# Side-chain chemistry of a minibinder against a VRR-NUC domain

An exposed strand edge asks a binder to satisfy backbone hydrogen bonds while accommodating the side chains around it. On the VRR-NUC domain-containing protein from Nitrosomonadaceae, these included aromatic rings, methionines and charges of both signs. All structures and binding outcomes here were computed and would need testing at the bench.

Target sequence: MTVLRRAARVDANQSEIVEAFRKLGCSVLIISQLKNCCDLIVARGHTAAVEVKDGRLPPSKRQLTEGEMGFMHSWKGLYFIVESLDDVLRVVKELEA

Starting 73-residue binder: QSESVKIEFEKDDDGKLKVKIERRPDGRIIELNWESFKQLFKKDKNGKLVPKPKYKDKFGFSDEELEEIAKLL

Here is the predicted structure of the unmutated complex.
């Protein structure tokens, strides 16, 4: 069995998004290291799977990959693609409802 | 049989479309960017917009909803 060692690399946008969720009172579990998963599990009242994309990038860089599409398709709960701090505010409102 | 699906399109400050898909009555919300939402669909041999088979059962889009979506693609 090959042991995969991944340098912990968090895109600058992901770090900003995580920080914003936590500042707004959410629990955040970072799972972006797992294959074919979303990037975050975020909770505040309700819980959601969150995929992080950098909203400043071109459209081709912001679409879900095949593996990410598979996760979104199979996930039975709340799911959000978050591309900006504005998106964080919208998600927090949905999780509080 | 599928539950009613509410689809809302929103633009962010940069003009990017977001697609909020809410299944009723349970209130479950899935929010995608436009680029990922488009990946759910294909054209059949007559040019009609249909969900890709792999994703057909997740959202339960009505014929009316598919017609609305086709106007945007």
């Amino acid at each position: 069995m090959t042991v995969l060692r991944r340098a912990a690399r968090v895109d600058a946008n992901q770090s900003e998004i995580v920080e914003a969720f936590r500042k707004l009172g959410c629990s955040v579990l970072i799972i972006s290291q797992l294959k074919n998963c979303c990037d975050l599990i975020v909770a505040r009242g309700h819980t959601a799977a969150v995929e992080v994309k950098d909203g400043r990038l071109p459209p081709s860089k912001r679409q879900l990959t095949e593996g990410e599409m598979g996760f979104m398709h199979s996930w039975k709960g709340l799911y959000f693609i978050v591309e900006s701090l504005d998106d964080v505010l919208r998600v927090v409102k949905e999780l509080e409802a | 049989q599928s539950e009613s699906v509410k689809i809302e399109f929103e633009k962010d400050d940069d003009g990017k479309l977001k697609v909020k898909i809410e299944r009723r009555p349970d209130g479950r919300i899935i929010e995608l960017n436009w680029e990922s939402f488009k990946q759910l669909f294909k054209k059949d041999k007559n040019g009609k917009l249909v969900p890709k088979p792999k994703y057909k059962d997740k959202f339960g889009f009505s014929d009316e909803e598919l017609e609305e979506i086709a106007k945007l693609l």

Each candidate was made from, and compared with, the working design, the best so far. Residues belong to the binder unless assigned to the target.

## The first helix and the charged sheet face

The first candidate combined Ile30Leu and Gln39Met. Ile30 had touched target Tyr79, while Gln39 lay against target Gln63 and Met69 and hydrogen-bonded to the target's Leu64 backbone. The variant was predicted to bind about as well as the working design and was not kept. Leu30 additionally reached target Met72, and Met39 preserved the packing without the hydrogen bond.

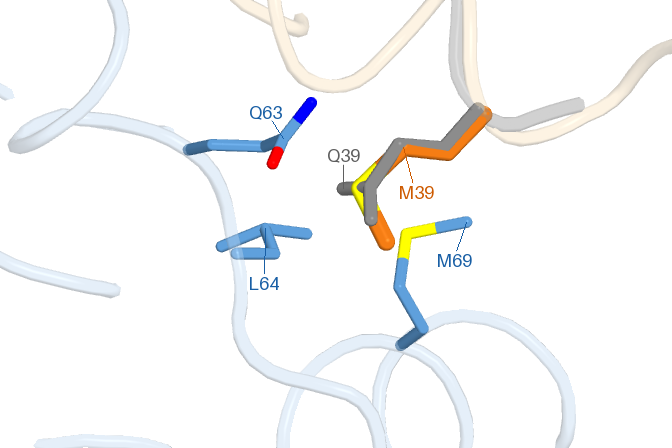
Gln39Met beside target Gln63, Leu64 and Met69, with the old side chain gray, the new one orange and target residues blue. Dashes in these pictures mark polar contacts in a single prediction; the discussion ignores those that don't recur across predictions.

Asp13Leu, Lys18Val and Asn33Tyr came together. Asp13 had sat near target Asp86, Lys18 paired with target Glu83 and Asp87, and Asn33 touched target Ile81 while hydrogen-bonding to target Glu83 and the Arg62 backbone. Predicted binding fell steeply. No reliable binding arrangement emerged, perhaps because polar links were lost or tyrosine was too bulky.

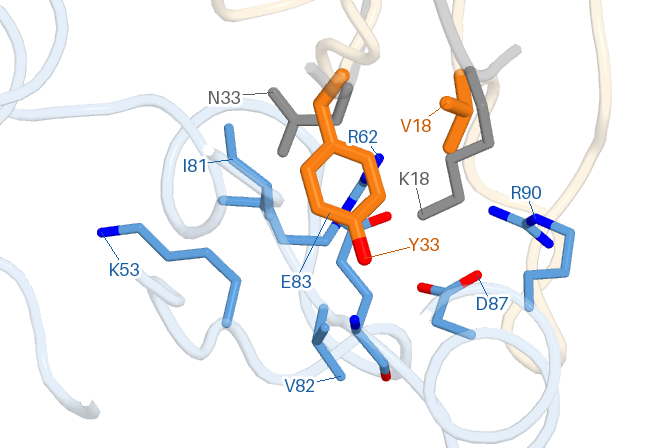
Asn33Tyr and Lys18Val, laid onto the earlier pose, near target Arg62, Ile81, Glu83 and Asp87.

Lys20Arg and Gln39Leu altered the salt-bridge partner of target Glu94 and the glutamine bonded to target Leu64. Modelled binding came out stronger, and both swaps were carried forward. Arg20 kept the bridge, and Leu39 rested on target Gln63 and Met69 without the hydrogen bond. The contacts did not clearly explain the gain.

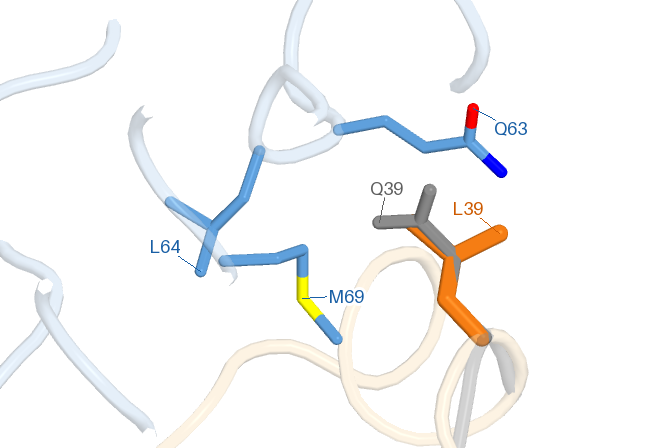
Gln39Leu beside target Gln63, Leu64 and Met69.

Leu39Glu replaced that leucine at target Gln63 and Met69. This variant was a weaker predicted binder than the working design. Glu39 held only target Gln63, suggesting that a carboxylate was poorly suited to covering methionine.

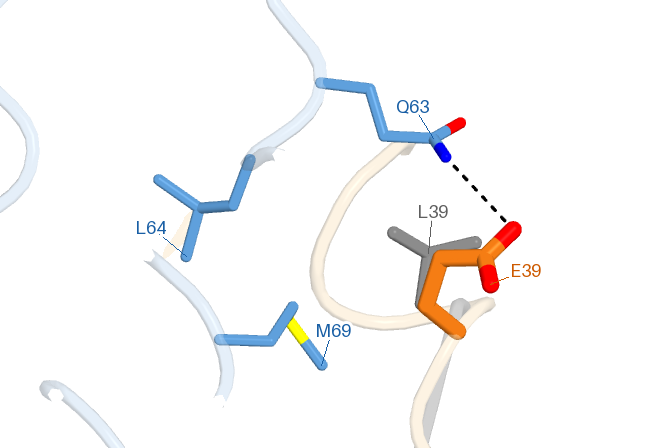
Leu39Glu beside target Gln63, Leu64 and Met69.

Asp13Lys and Glu31Ile replaced two acids. Asp13 had neighbored target Asp86, while Glu31 paired its backbone with target Tyr79 and Ile81, touched target Phe80 and bridged to target Arg90. Computed binding went up, and both swaps were kept. Lys13 met target Asp86, Ile31 retained the pairing and lay across target Phe80, Arg90 and Glu94, and Glu10 took over the salt bridge. Relieved repulsion, better nonpolar packing or both may have helped.

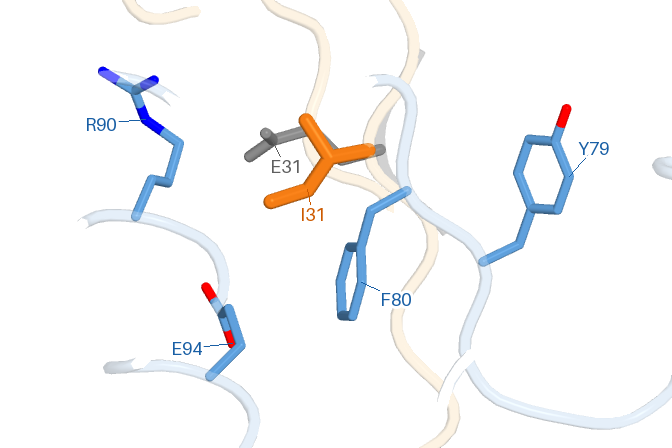
Glu31Ile among target Tyr79, Phe80, Arg90 and Glu94.

## The methionine patch

Lys11Arg and Leu40Lys changed a residue that grazed target Arg90 and one that rested on target Met69. Predicted binding came out far weaker. The complex could not be modelled with confidence. A charge against methionine seemed the likelier cause, although neither swap was tested alone.

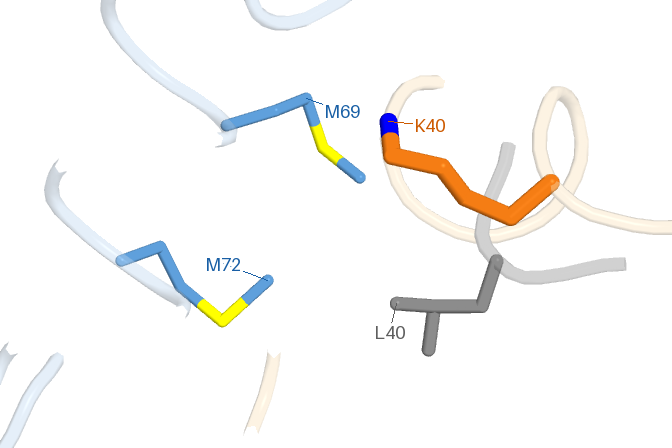
Leu40Lys, laid onto the earlier pose, near target Met69 and Met72.

Ile30Leu was tried by itself, at the contact with target Tyr79. The variant was essentially no different in computed binding and was set aside. Leucine again reached target Met72, apparently to little effect.

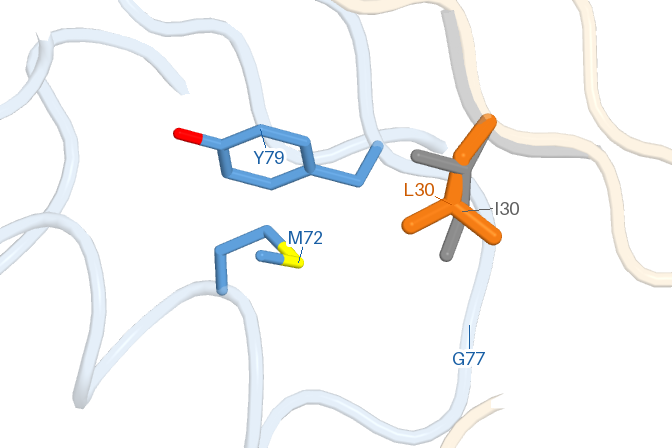
Ile30Leu beside target Met72, Gly77 and Tyr79.

Leu39Met accompanied Lys58Val. Leu39 had covered target Gln63 and Met69, and Lys58 hydrogen-bonded to the backbone of target Met72, His73 and Trp75. Predicted binding stayed about level, so the working design stood. Met39 packed much as leucine had, while Val58 touched only target His73. Arg28 picked up backbone bonds to target His73 and Trp75, possibly compensating.

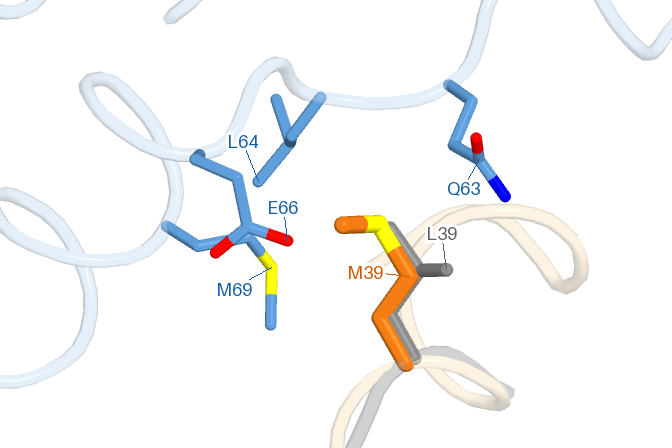
Leu39Met beside target Gln63, Leu64, Glu66 and Met69.

## The pairing strand and the periphery

Arg28Lys shortened a side chain lying against target Gly77. Modelled binding came out about equal, and arginine stayed. Lysine made the same contact, suggesting that either cation served.

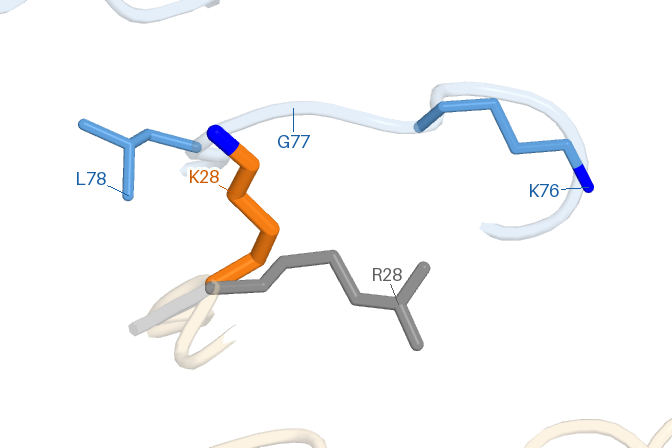
Arg28Lys beside target Lys76, Gly77 and Leu78.

Glu65Gln neutralized a third-helix residue with no persistent target contact. The variant was a stronger predicted binder and became the working design. Gln65 made no lasting contact either, so the interface offered no explanation; an effect on overall charge or the binder's fold was conceivable.

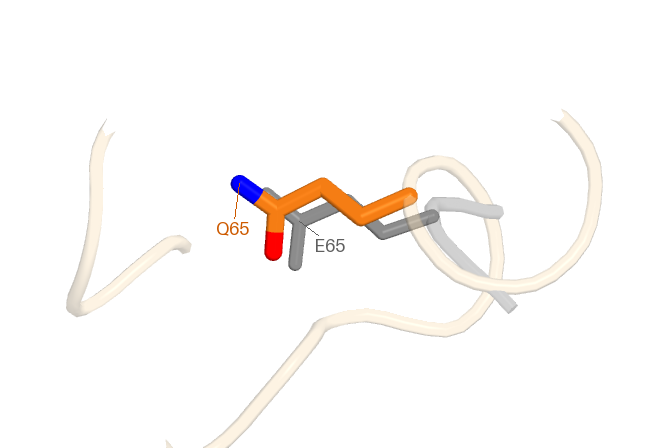
Glu65Gln, with no target residue close enough to draw.

Ile31Ser, Leu40Phe and Tyr55Lys were combined. Ile31 had spanned target Phe80, Arg90 and Glu94, Leu40 touched target Met69, and Tyr55 covered target Met69 and His73. Computed binding dropped sharply. Ser31 kept the strand pairing but packed only against target Phe80. Phe40 spread to target Met72 and His73, and Lys55 traded target His73 for a salt bridge to target Glu66. Lost nonpolar coverage may have outweighed these additions.

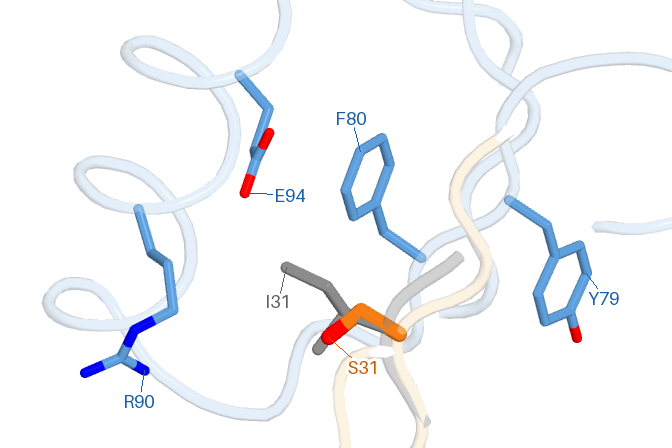
Ile31Ser among target Tyr79, Phe80, Arg90 and Glu94.

Ile29Gly was paired with Lys54His. Ile29 had lain against target Leu78, Phe80 and Glu94, while Lys54 bridged to target Glu66. Predicted binding came out weaker. Both positions kept their backbone hydrogen bonds but lost those side-chain contacts, and glycine may also have loosened the strand.

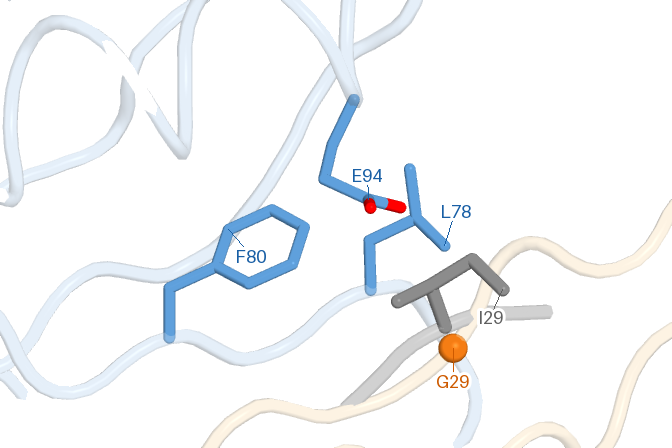
Ile29Gly beside target Leu78, Phe80 and Glu94.

Leu32Lys replaced a leucine nestled among target Met72, Tyr79 and Ile81. This variant was a far weaker predicted binder. It gave no dependable bound structure, probably because burying a charge among those nonpolar groups was costly.

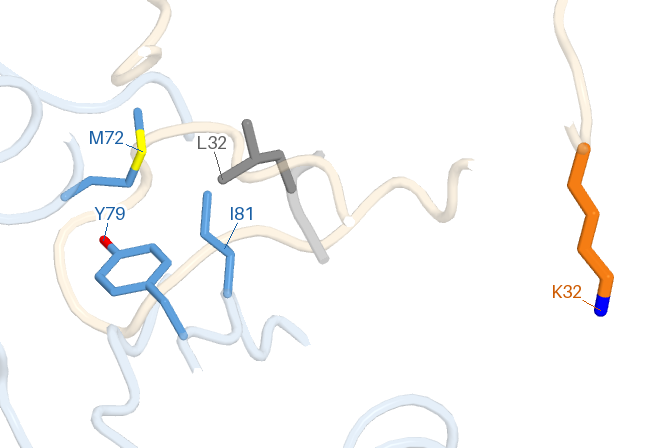
Leu32Lys, laid onto the earlier pose, among target Met72, Tyr79 and Ile81.

## The helices, loops and sheet

Ile30Leu, Leu39Gln and Gly60Pro came together. Ile30 had touched target Tyr79, Leu39 covered target Gln63 and Met69, and the loop residue Gly60 had no stable partner. Predicted binding went up, and all three were carried forward. Leu30 and Phe59 reached target Met72, and Gln39 regained its bond to the target's Leu64 backbone. Pro60 made no lasting contact but may have stiffened the loop. No single swap could be credited, and Ile30Leu alone had earlier been neutral.

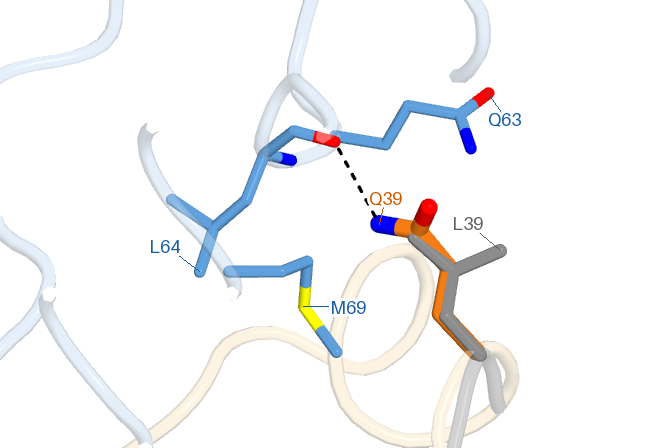
Leu39Gln beside target Gln63, Leu64 and Met69.

Ile31Asp and Lys58Thr altered the isoleucine over target Phe80, Arg90 and Glu94 and the lysine bonded to the backbone of target Met72 and Trp75. Modelled binding came out weaker. Asp31 bridged to target Arg90 in place of Glu10 but covered less of the target, and Thr58 engaged only target His73. Either loss could have been responsible.

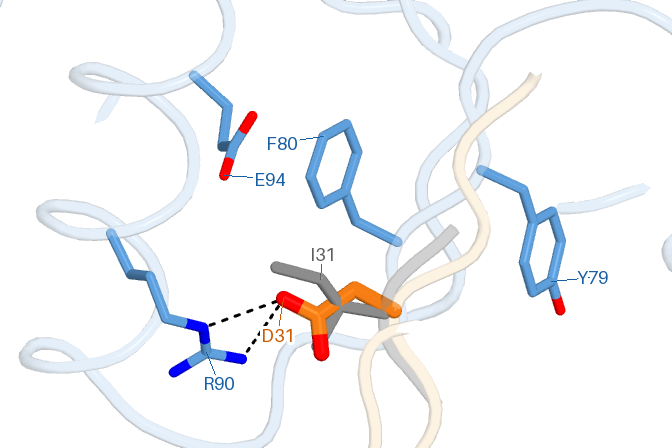
Ile31Asp among target Tyr79, Phe80, Arg90 and Glu94.

Asp12Asn and Lys54Leu changed an acid near target Asp86 and Asp87 and a lysine whose backbone bonded to target His73. The variant was predicted to bind much like the working design and was not adopted. Asn12 hydrogen-bonded to target Asp87 and Arg90, and Leu54 leaned on target His73. Competition from water may have limited the value of the new hydrogen bonds.

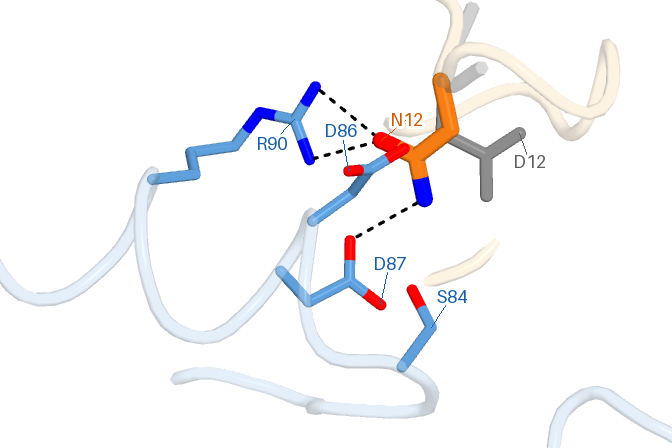
Asp12Asn near target Ser84, Asp86, Asp87 and Arg90.

## The whole interface

The best design came from the Ile30Leu, Leu39Gln and Gly60Pro candidate. It was predicted to bind far more strongly than the start, with a confidently modelled interface. Its net swaps were Asp13Lys, Lys20Arg, Ile30Leu, Glu31Ile, Gly60Pro and Glu65Gln.

Final sequence: QSESVKIEFEKDKDGKLKVRIERRPDGRILILNWESFKQLFKKDKNGKLVPKPKYKDKFPFSDEQLEEIAKLL

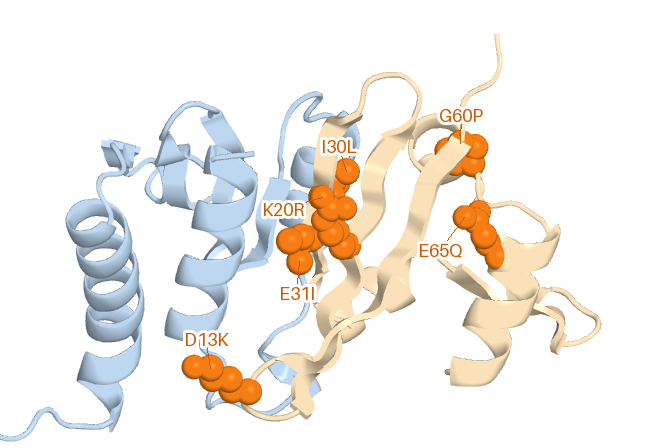
The final complex, with the target pale blue, the binder pale orange and side chains that differ from the start as orange spheres.

The predictions favored a binder strand paired with target Tyr79 and Ile81 and carrying branched nonpolar side chains at positions 29 to 32. They also favored keeping Leu40 and Tyr55 over target Met69, with an uncharged glutamine, leucine or methionine at 39. Around this core, the best design retained Asn33 and complementary charges: Lys18 facing target Glu83 and Asp87, Arg20 facing target Glu94, and Glu10 facing target Arg90.

The clearest things to avoid were lysine at 32 and glutamate at 39, each tested alone. Combined swaps also argued against glycine at 29, small polar residues at 31, lysine at 40 or 55, and replacing Lys18 and Asn33 together. Additional contacts did not by themselves guarantee stronger predicted binding.